Side-chain swaps in a nanobody against the PhiH1 repressor-like protein

The target is the PhiH1 repressor-like protein, or possibly one domain of it, with this sequence: MRYSGDWMVLADDRILEYIRENESGRPTAMAESGYVRYSRQYVHQRCKKLTKHGLLKHLGNGVYIITERGEGYLNGEIDTSEDAPDEVEPVFDEDNGPSVGENHEQV

The binder is a nanobody (VHH) that starts as: QLQLVESGGGLVQAGGSLRLSCTASGSASFMGWFRQGPGKEREFVAVIFLRSGIAYYVDSVKGRFTISRDNAKNTLYLQMNSLKSEDTAVYYCAAATRPNIYKAYWGKGTRVTVSS

A model of the two together, with the target as the first chain:
Amino acid sequence: MRYSGDWMVLADDRILEYIRENESGRPTAMAESGYVRYSRQYVHQRCKKLTKHGLLKHLGNGVYIITERGEGYLNGEIDTSEDAPDEVEPVFDEDNGPSVGENHEQV
Amino acid sequence: QLQLVESGGGLVQAGGSLRLSCTASGSASFMGWFRQGPGKEREFVAVIFLRSGIAYYVDSVKGRFTISRDNAKNTLYLQMNSLKSEDTAVYYCAAATRPNIYKAYWGKGTRVTVSS
Repeated sequence: MRYSGDWMVLADDRILEYIRENESGRPTAMAESGYVRYSRQYVHQRCKKLTKHGLLKHLGNGVYIITERGEGYLNGEIDTSEDAPDEVEPVFDEDNGPSVGENHEQV
Repeated sequence: QLQLVESGGGLVQAGGSLRLSCTASGSASFMGWFRQGPGKEREFVAVIFLRSGIAYYVDSVKGRFTISRDNAKNTLYLQMNSLKSEDTAVYYCAAATRPNIYKAYWGKGTRVTVSS
């Protein structure tokens, strides 16, 4: 059983499942897959949200991989209504605004 | 744990070519190249995934750089052609293993200098 925070939607589960099965994902490829049945634009928005919550990592150029926290969510091992890890990892060249390492977090 | 050793960096004229190598001490779910230019943040260059063999590149190097892997030698390559001055950077080999993706392993880097 997965424990989804209020910020999560069904598309997030499909995206995470796709990426776990395929090693990686790009919004265009996922939207064309027949499994992630959402527009490319919406998939892109959700990938950014999942990255901000620590479930995905953006490598660069729209390539996303699943994190340990993301795998934990899929396996029912974590509750995403809880705070994401406050970790700073190598940031990639981003055209999409702040990286995961740019922190506006509460105490 | 996973150790990565890069080689192949050097000084090259613009328009020239270099081939970088990175030997890993064990298996990874993906391996890739990142670079950090003078006064810049580290940026993604290319990655290859172990199971699928699929590679991705940053747009600025598409058609010029080719990432490849020799699975028998646990060695990652980056063939860099048509080099430009903006390719000047320290190039880092990186790898990650499942399930601990947050623990990326990095080499010490190899310097590439492209002179005009």

Numbering runs sequentially along each chain, with no antibody scheme. The target's site combines hydrophobic strand residues (L59, V63, I65) with polar loop residues (E23, S24, R26, N61, T67). All structures and binding changes here are computed predictions, not measurements. Each candidate is built on the running best and compared with it.

1. Q: Binder L50 grazes target E23, and binder I101 grazes target I65 and I66. What does L50N/I101T do? A: It is predicted to be neutral, so the start remains the running best. The pose shifts, T101 rests against target E68, and N50 still only brushes E23. Binder R51 gains a hydrogen bond to the target's E21 backbone while binder Y102 leaves target T67, changes that may offset each other.

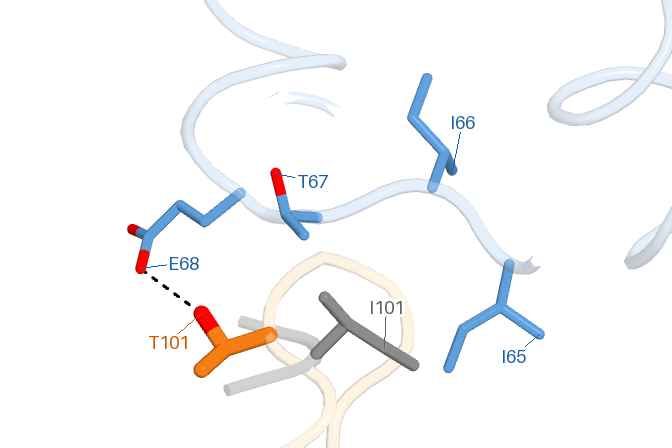
I101T near target I65, I66, T67 and E68, with the old side chain gray, the new one orange and target residues blue. Only one of the repeated predictions is pictured each time, with dashes for its possible hydrogen bonds; the text goes by what most predictions agree on, which may be fewer bonds.

2. Q: Binder Y56 lies against target R26 and V63, and binder Y102 against target T67. How does Y56I/Y102H fare? A: This candidate is a poorer predicted binder and is dropped. It cannot be placed reliably on the target. Either tyrosine's broad ring may matter, but the pair does not show which.

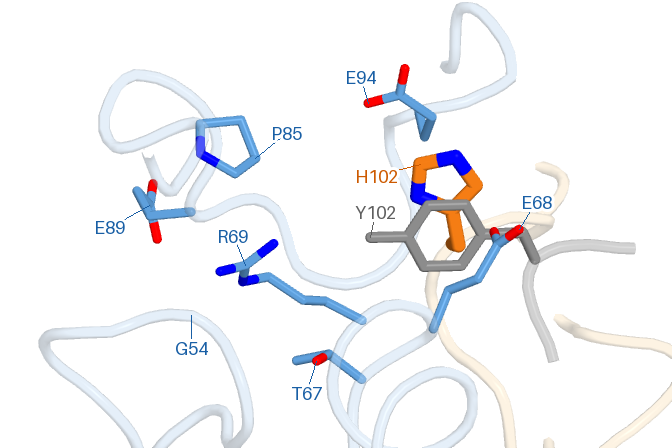
Y102H with target residues including T67, E68 and R69.

3. Q: Binder F49 nestles among target E23, S24, V63 and I65. What follows from F49K? A: The swap is predicted to be deleterious and is not kept. No dependable pose emerges. Lysine could in principle pair with E23, but its charge probably suits V63 and I65 less well than a nonpolar ring does.

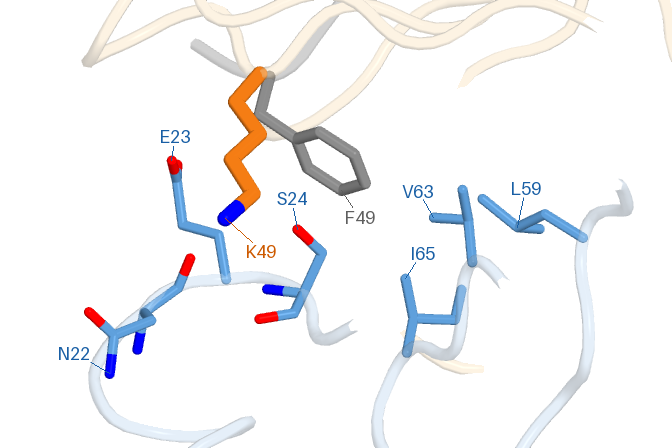
F49K in superimposed designs, near target E23, S24, V63 and I65.

4. Q: Binder Y102 leans on target T67. What is the effect of Y102D? A: The modelled interface improves, and this becomes the running best. In a shifted pose, D102 keeps the T67 contact and hydrogen-bonds to the target's E68 backbone, while binder R51 bonds to the backbone of target E21. These bonds seem to outweigh placing a negative charge near E68.

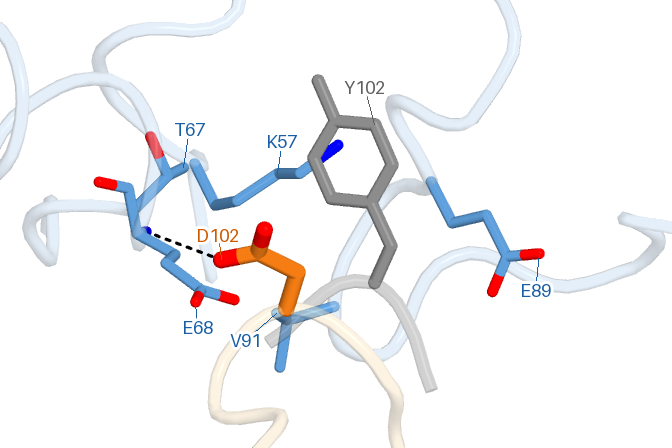
Y102D in superimposed designs, near target K57, T67 and E68.

5. Q: Binder D102 engages target T67 and E68, and binder A104 touches target F92. What comes of D102H/A104I? A: Predicted binding is about the same, and the running best stands. The pose moves, with H102 touching both T67 and E68 and hydrogen-bonding to the latter, while I104 meets target K57. Histidine appears tolerable here, which casts suspicion on Y56I in candidate 2.

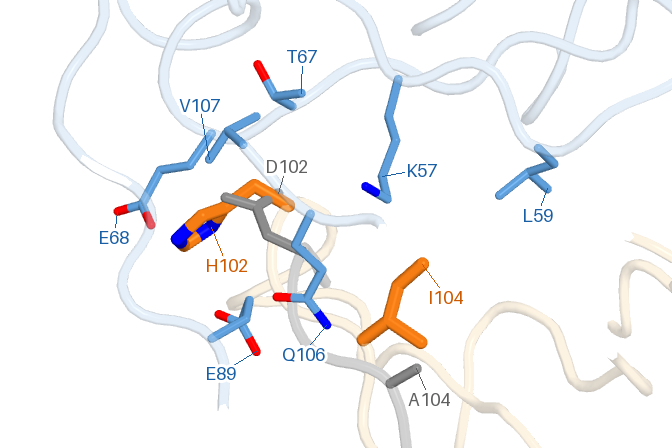
D102H/A104I with target K57, L59, T67 and E68.

6. Q: Binder K103 has no consistent contact with the target. How does K103I compare? A: It is a poorer predicted binder, so lysine stays. Isoleucine finds no steady partner either, and the contacts do not explain the loss.

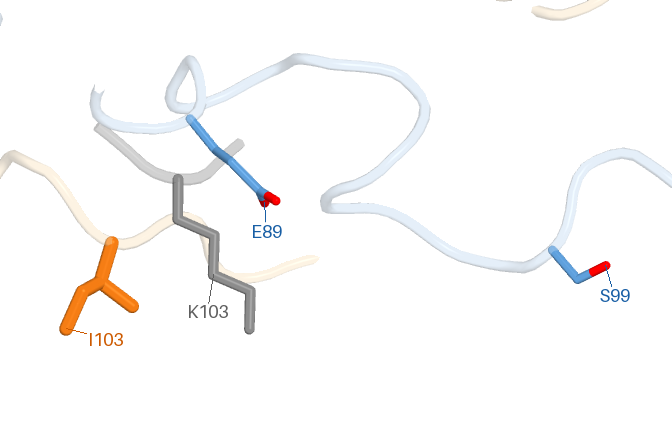
K103I with target E89 and S99.

7. Q: Binder R51 meets target E23 through packing, a salt bridge and a backbone hydrogen bond, and also bonds to the target's E21 backbone. What happens with R51H? A: The modelled interface deteriorates, and the swap is discarded. H51 retains only the packing against E23. Shorter and mostly uncharged, histidine probably cannot reproduce arginine's polar contacts with this acidic stretch.

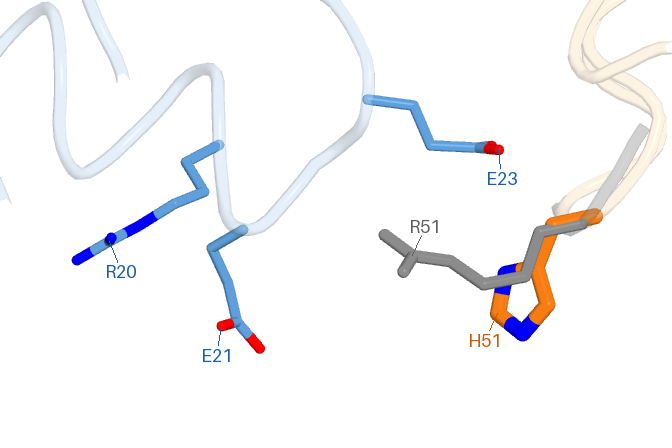
R51H beside target R20, E21 and E23.

8. Q: Binder P99 only skims target E68. What does P99V bring? A: It is predicted to be deleterious, and proline is retained. The binder repositions, and V99 has no lasting target contact. Proline restricts the backbone, so it may help shape this binder loop.

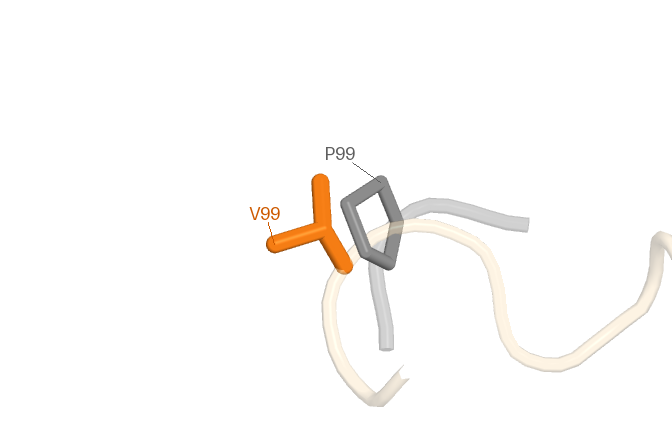
P99V, with no target residue close enough to be drawn.

9. Q: Binder F49 now contacts target E23, S24 and I65, while binder S52 hydrogen-bonds to E23 through backbone and side chain. What about F49Y/S52H? A: The candidate is a far poorer predicted binder and is set aside. Its placement is uncertain. An added hydroxyl or a bulky histidine could crowd the area around E23, but neither swap is isolated.

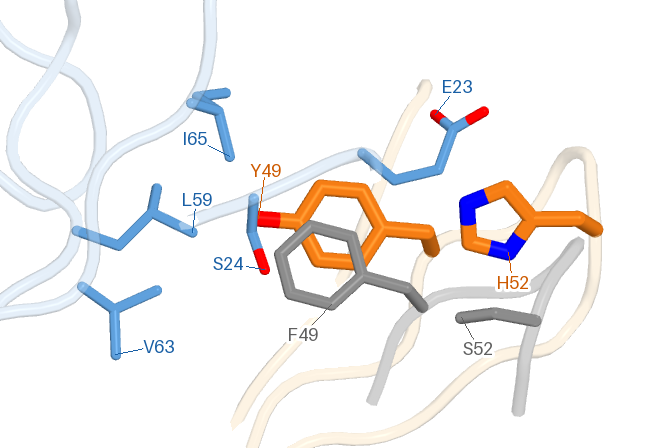
F49Y/S52H with target E23, S24, V63 and I65.

10. Q: Binder F30 sits against target L59, I65 and F92, and binder D102 against target T67 and the E68 backbone. How does F30Y/D102Y turn out? A: The modelled interface deteriorates, leaving the running best unchanged. In an altered pose, Y30 keeps L59 and I65. Y102 touches target T67 and K57, making a backbone hydrogen bond with K57, but the bond to E68 is gone, which may account for the decline.

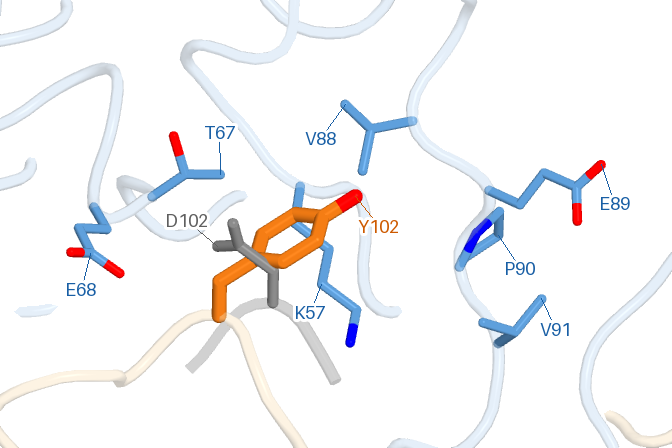
D102Y with target residues including K57, T67 and E68.

11. Q: Binder I101 now rests on target T67. What does I101R do? A: It is predicted to be strongly deleterious and is rejected. No trustworthy pose is found. Despite acidic target residues nearby, a long charged side chain may not fit where isoleucine, or threonine in candidate 1, is accommodated.

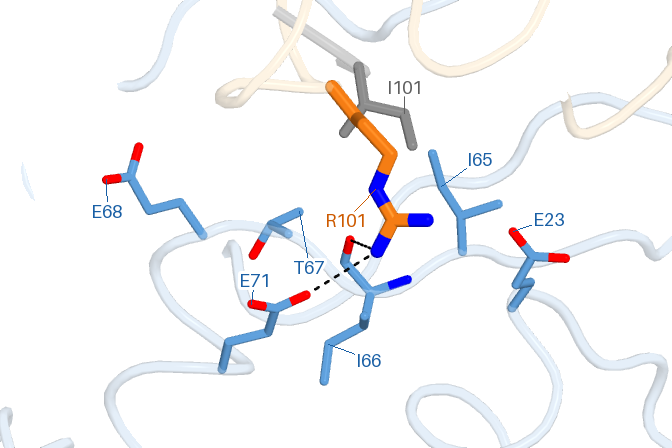
I101R with target I65, T67, E68 and E71.

12. Q: Binder F30 touches target L59, I65 and F92. What is the result of F30A? A: The modelled interface deteriorates sharply, so the swap is not carried forward. The binder has no well-defined position. A methyl group probably leaves a gap where the ring covers hydrophobic target surface.

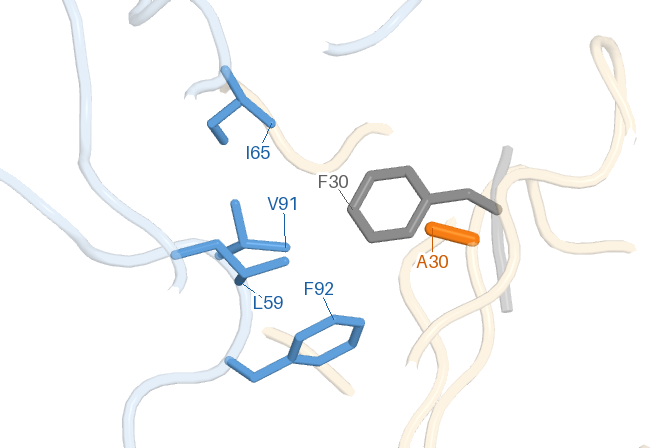
F30A with target L59, I65, V91 and F92.

13. Q: Binder S52 hydrogen-bonds to target E23, and binder R98 forms a salt bridge with target E71. How does S52G/R98K fare? A: A far poorer predicted binder results, and it is dropped. The pose shifts, neither new residue holds a target contact, and binder R51 loses its salt bridge to E23. A loosened hold on E23 is a plausible cause, though both swaps could contribute.

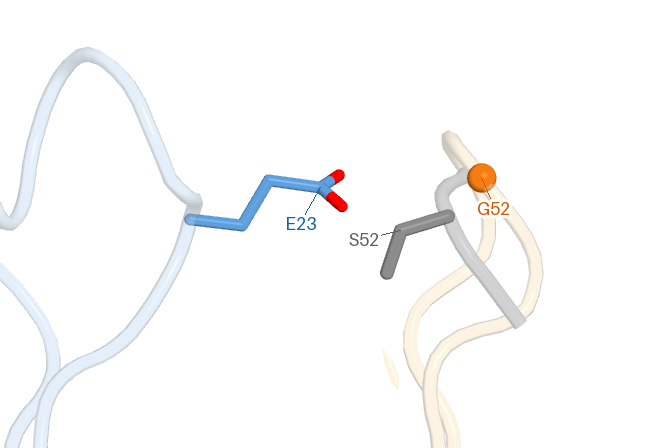
S52G beside target E23.

14. Q: Binder F49 lies against target E23, S24 and I65, and binder A104 against target F92. What follows from F49W/A104M? A: The pair is predicted to be highly deleterious and is not kept. The complex cannot be modelled with confidence. Tryptophan may be too large, and every candidate replacing F49 has lost a reliable pose, although only F49K tests that position alone.

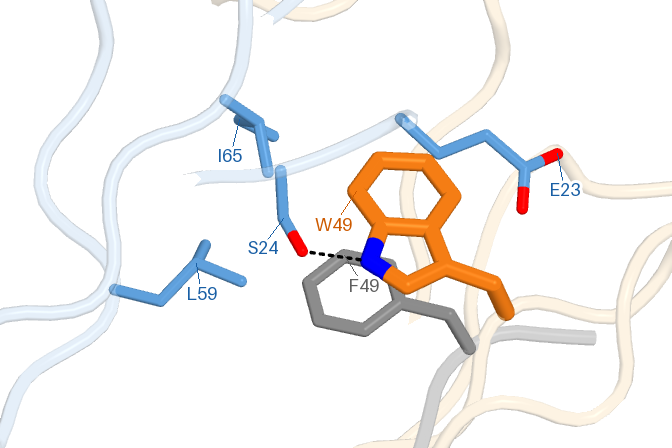
F49W with target E23, S24, L59 and I65.

15. Q: Binder F30 still contacts target L59, I65 and F92. What does F30Y do alone? A: It is predicted to be beneficial and joins Y102D in the running best. The pose adjusts, and Y30 covers L59 and I65 but not F92. The ring presumably preserves packing that alanine cannot, though the contacts do not explain the gain. The result points to D102Y as the liability in candidate 10.

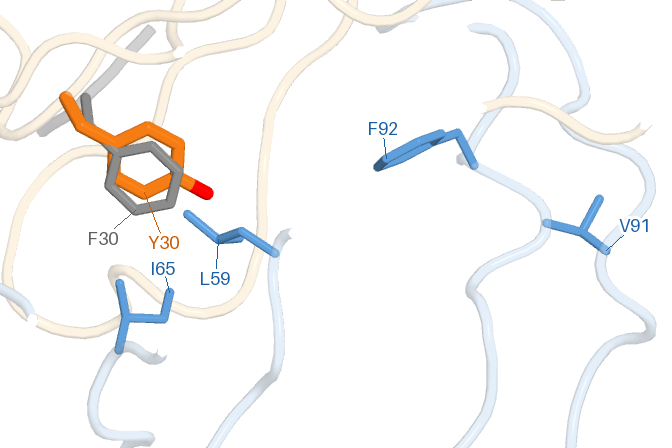
F30Y with target L59, I65, V91 and F92.

16. Q: Binder R98 has its salt bridge to target E71, while binder A104 now lacks a steady partner. What comes of R98P/A104M? A: The modelled interface improves greatly, and both swaps are kept. The pose shifts again, M104 settles against target K57, and P98 has no regular target contact. Methionine may supply reach while proline stiffens the loop, but neither can be credited alone. The salt bridge looks dispensable, making S52G the likelier problem in candidate 13.

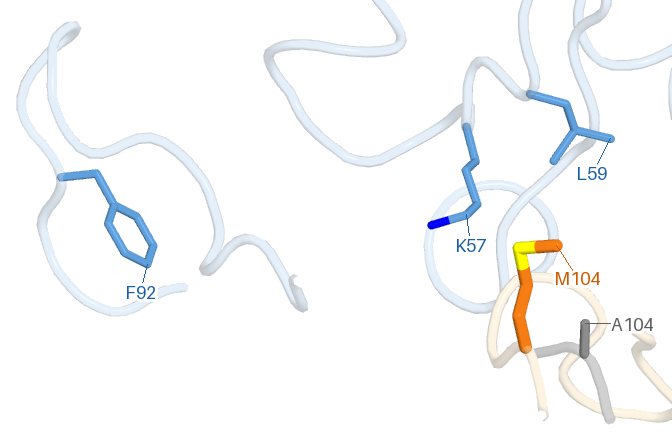
A104M with target K57, L59 and F92.

The overall best, a far better predicted binder than the start with a confidently modelled interface, carries F30Y/R98P/Y102D/A104M: QLQLVESGGGLVQAGGSLRLSCTASGSASYMGWFRQGPGKEREFVAVIFLRSGIAYYVDSVKGRFTISRDNAKNTLYLQMNSLKSEDTAVYYCAAATPPNIDKMYWGKGTRVTVSS

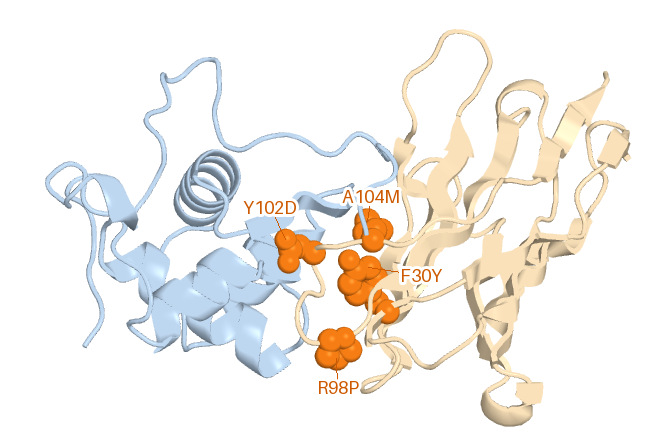
The whole final complex, with the target pale blue, the binder pale orange and side chains that differ from the start as orange spheres.

The predictions favor aromatic binder residues over the target's hydrophobic strands: Y30 on L59 and I65, F44 on L59, F49 on V63 and I65, and Y56 on V63. Around these they favor small hydrogen-bonding side chains, with binder S52 at target E23 and binder D102 at the target's E68 backbone. Binder Y57 and D59 bond to target N61, and binder N100 to target E68, though these, like F44, are never varied. Binder P98 and M104 are favored as a pair, with methionine reaching target K57.

On the binder, the predictions argue against shrinking position 30 to alanine, putting a long positive side chain at 49 or 101 and, less directly, enlarging F49 or replacing S52 or Y56. They also favor keeping R51, P99 and K103, even though none is among the final design's steady contacts.